Mutating a minibinder against a Phytophthora DUF7726 protein

The target is a DUF7726 domain-containing protein from Phytophthora.

Target sequence: MSGPAKGAGNTTLHGASLFFYRREKRAKIEKTTQNSKDKKRKAAEQREEKAKKKKDGLDLLERIEEIELEDENVPVYDDCDDIRQKISEFLGEKIVTQAAFLTALGVSANNLHYFMGIRRGARSGAETVVYRKAYIFFEKKRIIEGGAKTKKRLENEERTGPKGFKADPRPTRRLPW

Starting binder sequence: SYEEERENLINLAKFVFKYMDFEGGDEAVRRARRARSARELIRVFEEAIKLAEEEVDEDSRSAFEYFKRKFREFARRN

The predicted pose of the binder on its target:
């Protein structure tokens, strides 16, 4: 039986050593390639999620703009601290940019930052343009989302009556107590 | 008054740092509330501003610049 020469002895042992070396090298290359593919996939998923979030936010702003309330006649039933909380939570969700939010409210960045940075208090900032415009924005948002009125909102409605909180607490006007 | 300005600055920091998702923001606000002097408060926010500058993005730039301006005004007066 004259088969081909087999790498016996030292050649077989040497060949086995090269085989393990080549397998290890190929495995390292495959692992590095897979890690690179995983990073690219994760980056693409993050970009797609960010794009969807941006679109959802713009859709929300459009839906809010389409609701017509008589803005000058809408009674306000949140105090200034409630509105600051709502602004902070909404912007913190990052579904819209601050610039888009400012445009939707029709106020400047300075208007917003002043309102957010003054001292806390239920009437602190009641005369600002941000207070009323933000209230109306969030009321429209609540209506679109089918949101229930909170217990505090219901208490405020009872306490202030049909006119709500006053934007200008003048001395000659009696405020709901 | 000093207490009113201090409270306004801290409230503004809380809003701005939260909006920025600044990792050190919550701790900076807590340290600021515990500060016993204007000098200590200024040091807290100087450190926070230096770190936050590396994290500010285009969307949050306006809020961060407003906070820095109010901080500089506070620091000049105290």
């Amino acid at each position: 039986m004259s088969g081909p020469a087999k790498g016996a002895g030292n050649t077989t042992l040497h060949g086995a050593s090269l085989f393990f070396y080549r397998r290890e090298k190929r495995a390292k290359i495959e692992k590095t390639t897979q890690n690179s593919k995983d990073k690219k996939r994760k980056a693409a998923e993050q970009r797609e999620e960010k794009a969807k979030k941006k679109k959802d936010g713009l859709d929300l702003l459009e839906r809010i703009e389409e609701i017509e309330l008589e803005d000058e006649n809408v009674p306000v039933y949140d105090d200034c601290d409630d509105i600051r909380q709502k602004i902070s939570e909404f912007l913190g969700e990052k579904i819209v940019t601050q610039a888009a939010f400012l445009t939707a409210l029709g106020v400047s960045a300075n208007n917003l930052h002043y309102f957010m940075g003054i001292r806390r208090g239920a009437r602190s900032g009641a005369e600002t343009v941000v207070y009323r415009k933000a209230y109306i924005f969030f009321e429209k948002k609540r209506i679109i989302e089918g949101g229930a009125k909170t217990k505090k909102r219901l208490e405020n409605e009872e306490r202030t009556g049909p006119k709500g909180f006053k934007a200008d607490p003048r001395p000659t006007r009696r405020l709901p107590w | 008054s000093y207490e009113e300005e201090r409270e306004n600055l801290i409230n503004l920091a809380k809003f701005v740092f939260k909006y920025m998702d600044f990792e050190g923001g919550d701790e900076a606000v807590r340290r600021a509330r515990r500060a016993r002097s204007a000098r200590e408060l200024i040091r807290v926010f100087e450190e926070a501003i230096k770190l936050a500058e590396e994290e500010v993005d285009e969307d949050s730039r306006s809020a961060f610049e407003y906070f820095k301006r109010k901080f500089r005004e506070f620091a000049r007066r105290n």

None of these binders has been made or tested, so every structure and outcome here is computed rather than measured.

The first variant changes the binder's V to I at position 29, which has no steady target contact, and S to E at position 62, which grazes target Q98, A109 and H113. Would you agree that it beats the starting design? Yes, it is predicted to bind better and becomes the incumbent, the design that further mutations build on. E62 rests against target A109, while I29 still makes no lasting contact. Neither mutation can be credited alone.

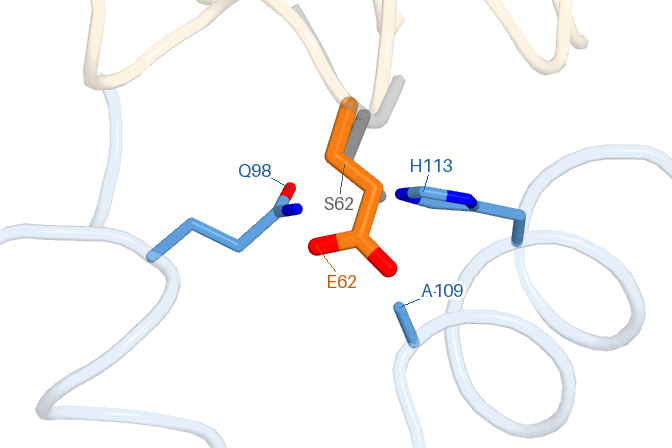
S to E at position 62, with the old side chain gray, the new one orange, and target Q98, A109 and H113 blue. Only one of the repeated predictions is pictured each time, with dashes for its possible hydrogen bonds; the description keeps to bonds found in a majority of the models.

Binder N8 touches target I118 and hydrogen-bonds to the R119 backbone, while binder F15 lies against target S88, L91 and M116. How does a variant with N to I at position 8 and F to M at position 15 fare? It fares far worse in the prediction and cannot be placed reliably on the target. Losing the hydrogen-bonding amide, the aromatic ring or both may be responsible.

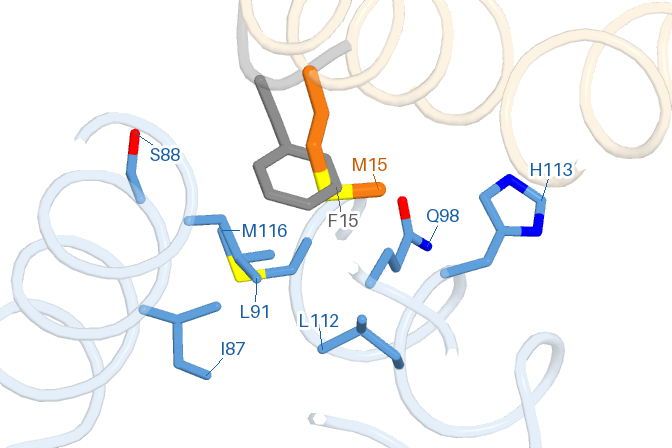
F to M at position 15, with target residues including S88, L91 and M116.

Does D to N at position 59, where the binder touches target T97, do anything to binding? Yes, it weakens predicted binding. N59 only brushes T97, although binder E4 gains a salt bridge to target R119. Since D and N are similar in size, the negative charge probably matters.

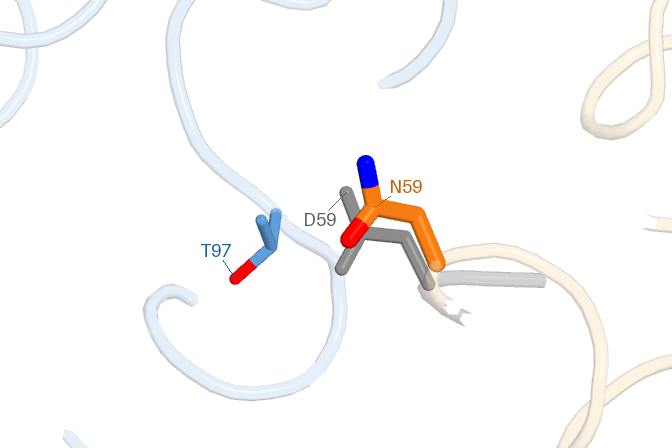
D to N at position 59, beside target T97.

Take L to F at position 12, which contacts target G117, with E to T at position 62, which contacts target A109. Is this a better binder than the incumbent? No, it is predicted to be far worse. F12 lies against target H113 instead, and T62 has no steady partner. Added bulk at 12 or the lost contact at 62 could be the cause.

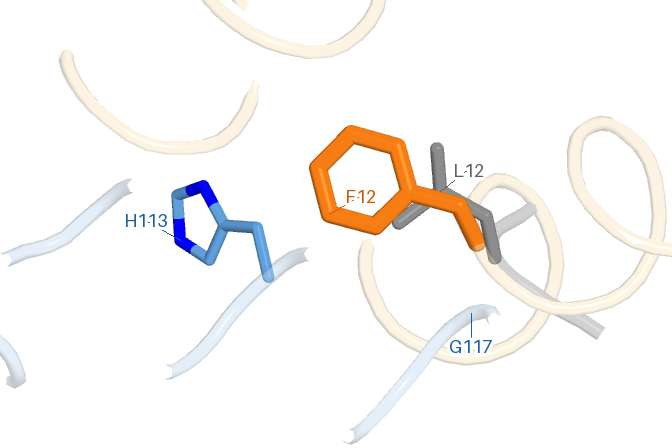
L to F at position 12, with target H113 and G117.

Binder N11 touches target G117 and R120 and hydrogen-bonds to the I118 backbone, and binder F15 covers target S88, L91 and M116. How do N to L at position 11 and F to L at position 15 fare together? They are predicted to fare far worse, with no dependable bound arrangement. Leucine offers neither an amide nor a broad ring, and either loss might explain this.

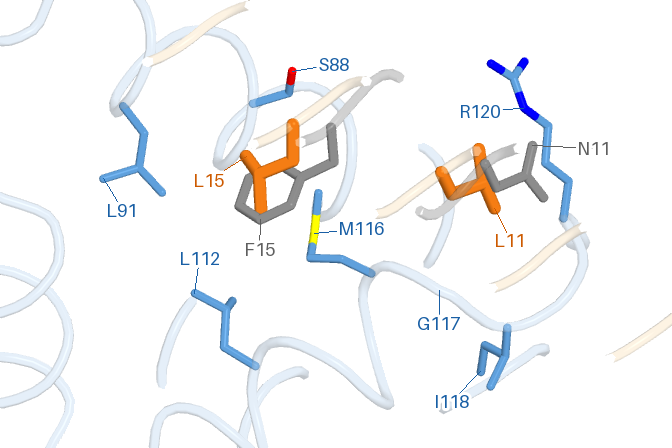
N to L at position 11 and F to L at position 15, with target residues including L91, M116 and I118.

Binder Y19 lies against target L91, K94 and Q98, hydrogen-bonding to the last two. Does Y to Q at position 19 affect binding at all? Yes, modelled binding weakens. Q19 keeps its backbone bond to K94 and still engages Q98, but loses L91, suggesting that the ring's hydrophobic contact matters.

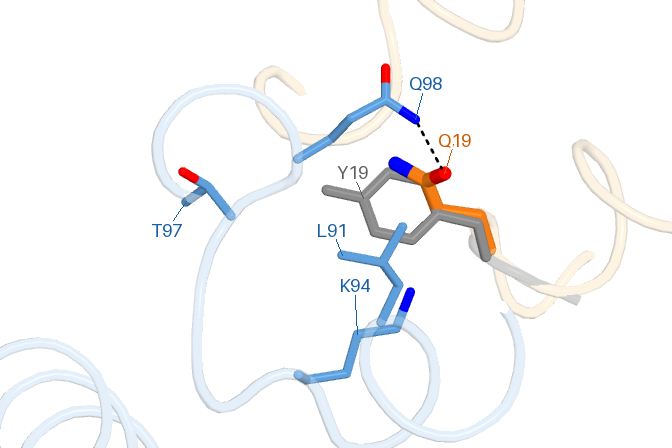
Y to Q at position 19, with target L91, K94, T97 and Q98.

Suppose someone claims that M to Y at position 20, which only skims target K94, improves on the incumbent. Agree or disagree? Disagree; predicted binding is far worse, with no convincing placement on the target. The slight original contact does not explain this, though a rigid ring may fit poorly here.

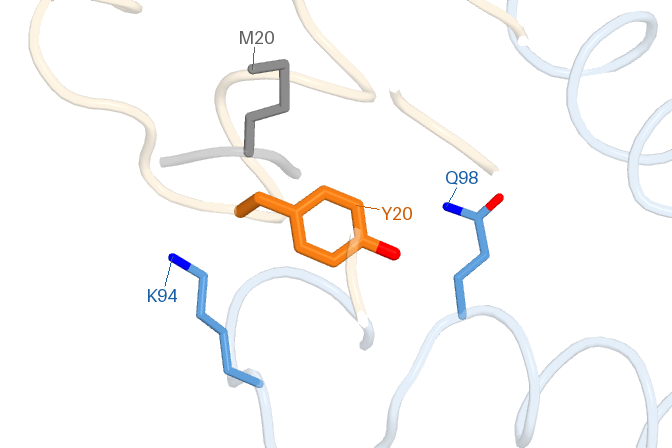
M to Y at position 20, with target K94 and Q98.

How does the binder fare with L to Y at position 12, where leucine meets target G117? It is expected to fare worse. Y12 moves onto target H113, and although new hydrogen bonds form elsewhere, binder N8 loses target I118 and R119. A ring at 12, as in the earlier phenylalanine variant, seems to shift how the binder sits.

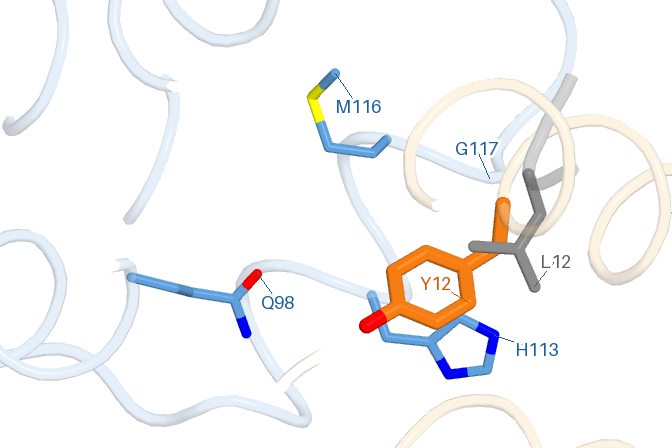
L to Y at position 12, with target Q98, H113, M116 and G117.

Binder E4 grazes target R119, and binder Y66 rests on target N110 and H113. Do E to R at position 4 and Y to W at position 66 change binding? Yes, they greatly weaken it in the prediction. R4 has no steady contact, W66 lies on target A109 and N110, and binder N8, L12 and D59 each lose packing. Charge repulsion from R119 and the larger ring are both plausible causes.

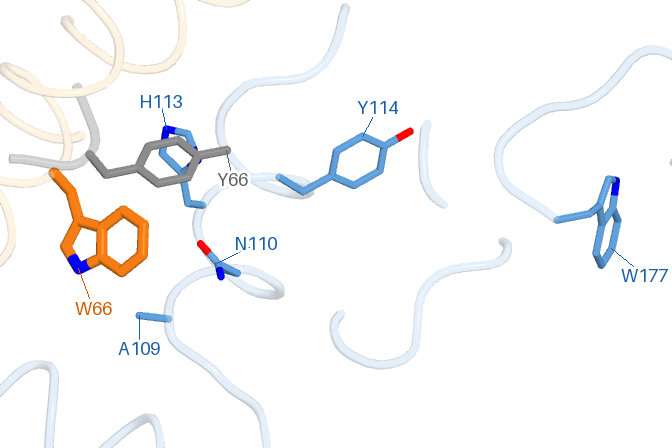
Y to W at position 66, with target residues including A109, N110 and H113.

Consider Y to N at position 19, which touches target L91, K94 and Q98, with E to S at position 62, which touches target A109. Would you call this variant better? No, it is computed to bind far worse. N19 keeps only its backbone bond to K94, and S62 hydrogen-bonds to Q98. The loss fits the earlier glutamine result at 19, though position 62 may contribute.

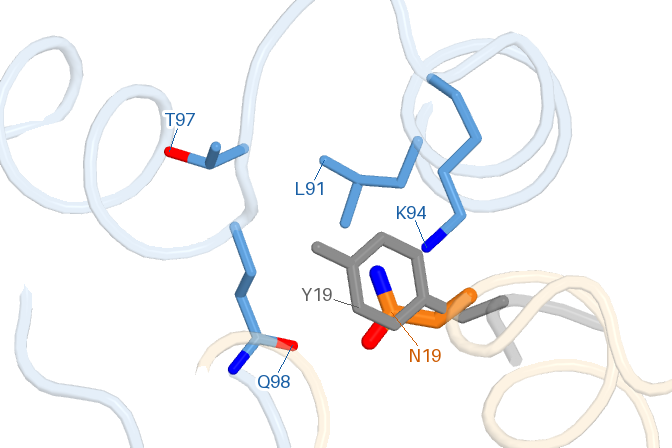
Y to N at position 19, with target L91, K94, T97 and Q98.

How does M to I at position 20, where methionine just reaches target K94, compare with the incumbent? It is predicted to fare better and becomes the new incumbent. I20 makes no steady target contact, but binder D59 gains a hydrogen bond to the target Q98 backbone and binder A63 meets target H113. The benefit looks indirect, perhaps through better seating of the binder's helices.

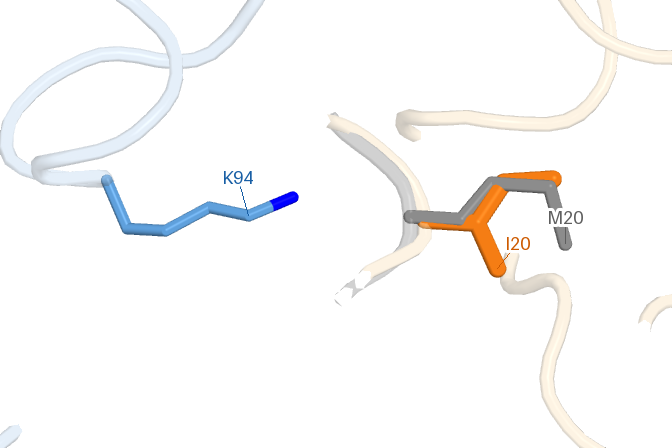
M to I at position 20, with target K94.

Does E to Y at position 62, which sits against target A109, make any difference? Yes, it weakens predicted binding. Y62 keeps A109 and adds target H113, and further contacts appear elsewhere, so the contacts do not explain the decline. The glutamate's charge may suit this target, which is rich in basic residues.

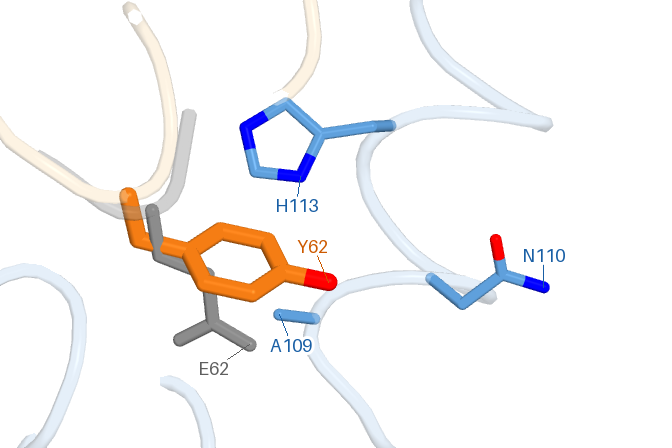
E to Y at position 62, with target A109, N110 and H113.

Binder D59 touches target T97 and hydrogen-bonds to the Q98 backbone. Is it fair to say that D to H at position 59 makes a better binder? No, modelled binding is far worse. H59 contacts target K94, V96 and T97 and bonds to the V96 backbone instead, while binder N8, L12 and A63 lose packing. Together with the asparagine result, this suggests a preference for a small acidic residue.

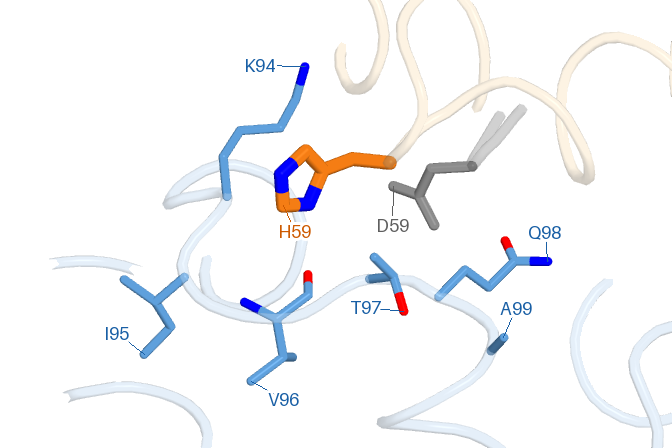
D to H at position 59, with target residues including K94, V96, T97 and Q98.

Binder N8 touches target I118 and bonds to the R119 backbone, while binder Y19 lies on target L91, K94 and Q98. How do N to Y at position 8 and Y to F at position 19 fare? They fare better in the prediction, and both join the incumbent. Y8 spreads across target Y114, G117 and I118, and binder N11 gains a bond to the G117 backbone. F19 keeps the ring's packing but loses the bond to the Q98 backbone. That hydroxyl seems dispensable, though neither mutation is tried alone.

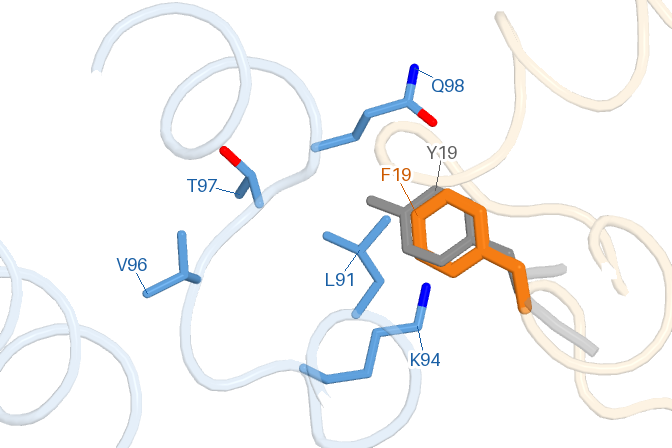
Y to F at position 19, with target residues including L91, K94 and Q98.

Do K to R at position 18, which brushes target S88, and A to S at position 63, which touches target H113, alter binding? Not really; the prediction is about equal, and the incumbent stays. R18 has no steady contact, while S63 hydrogen-bonds to target Q98 and H113. Binder E62 loses target A109, possibly offsetting the new bonds.

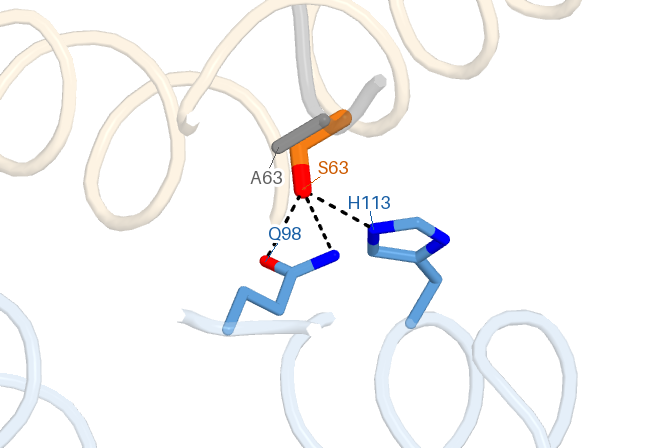
A to S at position 63, with target Q98 and H113.

Binder N11 bonds to the backbone of target G117 and I118, and binder D57, in a loop, forms a salt bridge with target K94. Would you agree that N to Y at position 11 plus D to P at position 57 improves binding? No, it is predicted to be far worse, and no reliable complex emerges. The mutations remove both the amide and the charge behind those interactions, and either loss could matter.

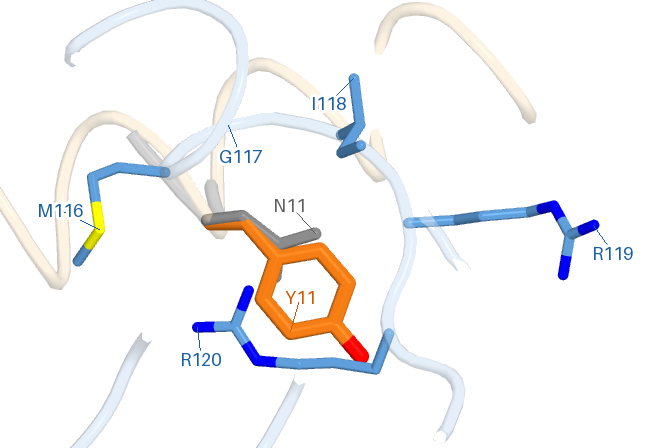
N to Y at position 11, with the variant laid onto the earlier design's pose beside target M116 through R120.

How does A to T at position 63, where alanine meets target H113, fare against the incumbent? It is predicted to fare worse. Like serine, T63 hydrogen-bonds to target Q98 and H113, and binder E62 loses target A109. Here the salt bridge from binder D57 to target K94 also disappears, so the extra methyl group may crowd the interface.

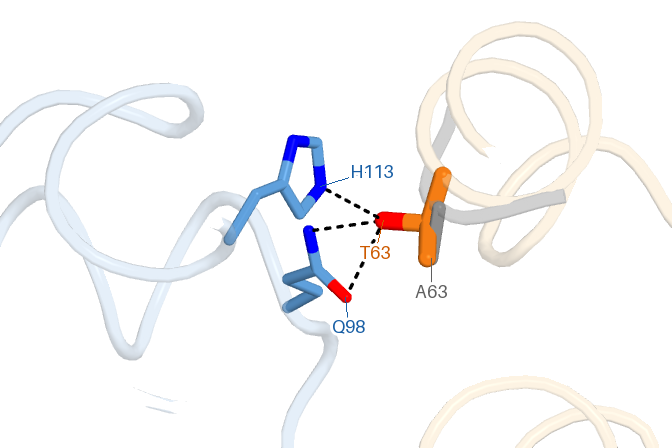
A to T at position 63, with target Q98 and H113.

Which design is best overall? It carries N to Y at position 8, Y to F at 19, M to I at 20, V to I at 29 and S to E at 62, and is predicted to bind far better than the start, with a confidently modelled interface.

Final binder sequence: SYEEEREYLINLAKFVFKFIDFEGGDEAIRRARRARSARELIRVFEEAIKLAEEEVDEDSREAFEYFKRKFREFARRN

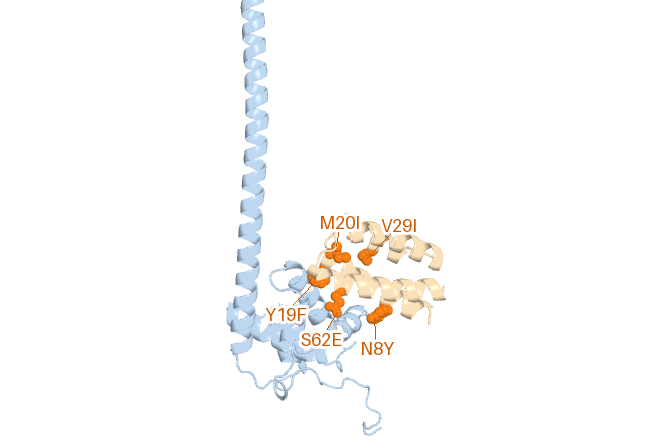
The whole final complex, with the target pale blue, the binder pale orange and side chains that differ from the start as orange spheres.

What does this target want from a binder? On the binder's first helix, the predictions favor aromatic rings at 15 and 19 against the patch around target L91, and asparagine at 11 to bond with the backbone of target G117 and I118. Tyrosine at 8 covers target Y114, G117 and I118. The evidence for 8, 11 and 15 comes only from paired mutations.

On the binder's fourth helix and the loop before it, they favor acidic residues at 57 and 59 near target K94, glutamate at 62 against target A109, and a small residue at 63 with tyrosine at 66 against target H113, though 57 and 66 are never changed alone. Isoleucine at 20 appears to help indirectly. The predictions argue against rings at 12, 20 and 62, amides at 19, threonine at 63 and removing the charge at 59, even when such a mutation adds contacts.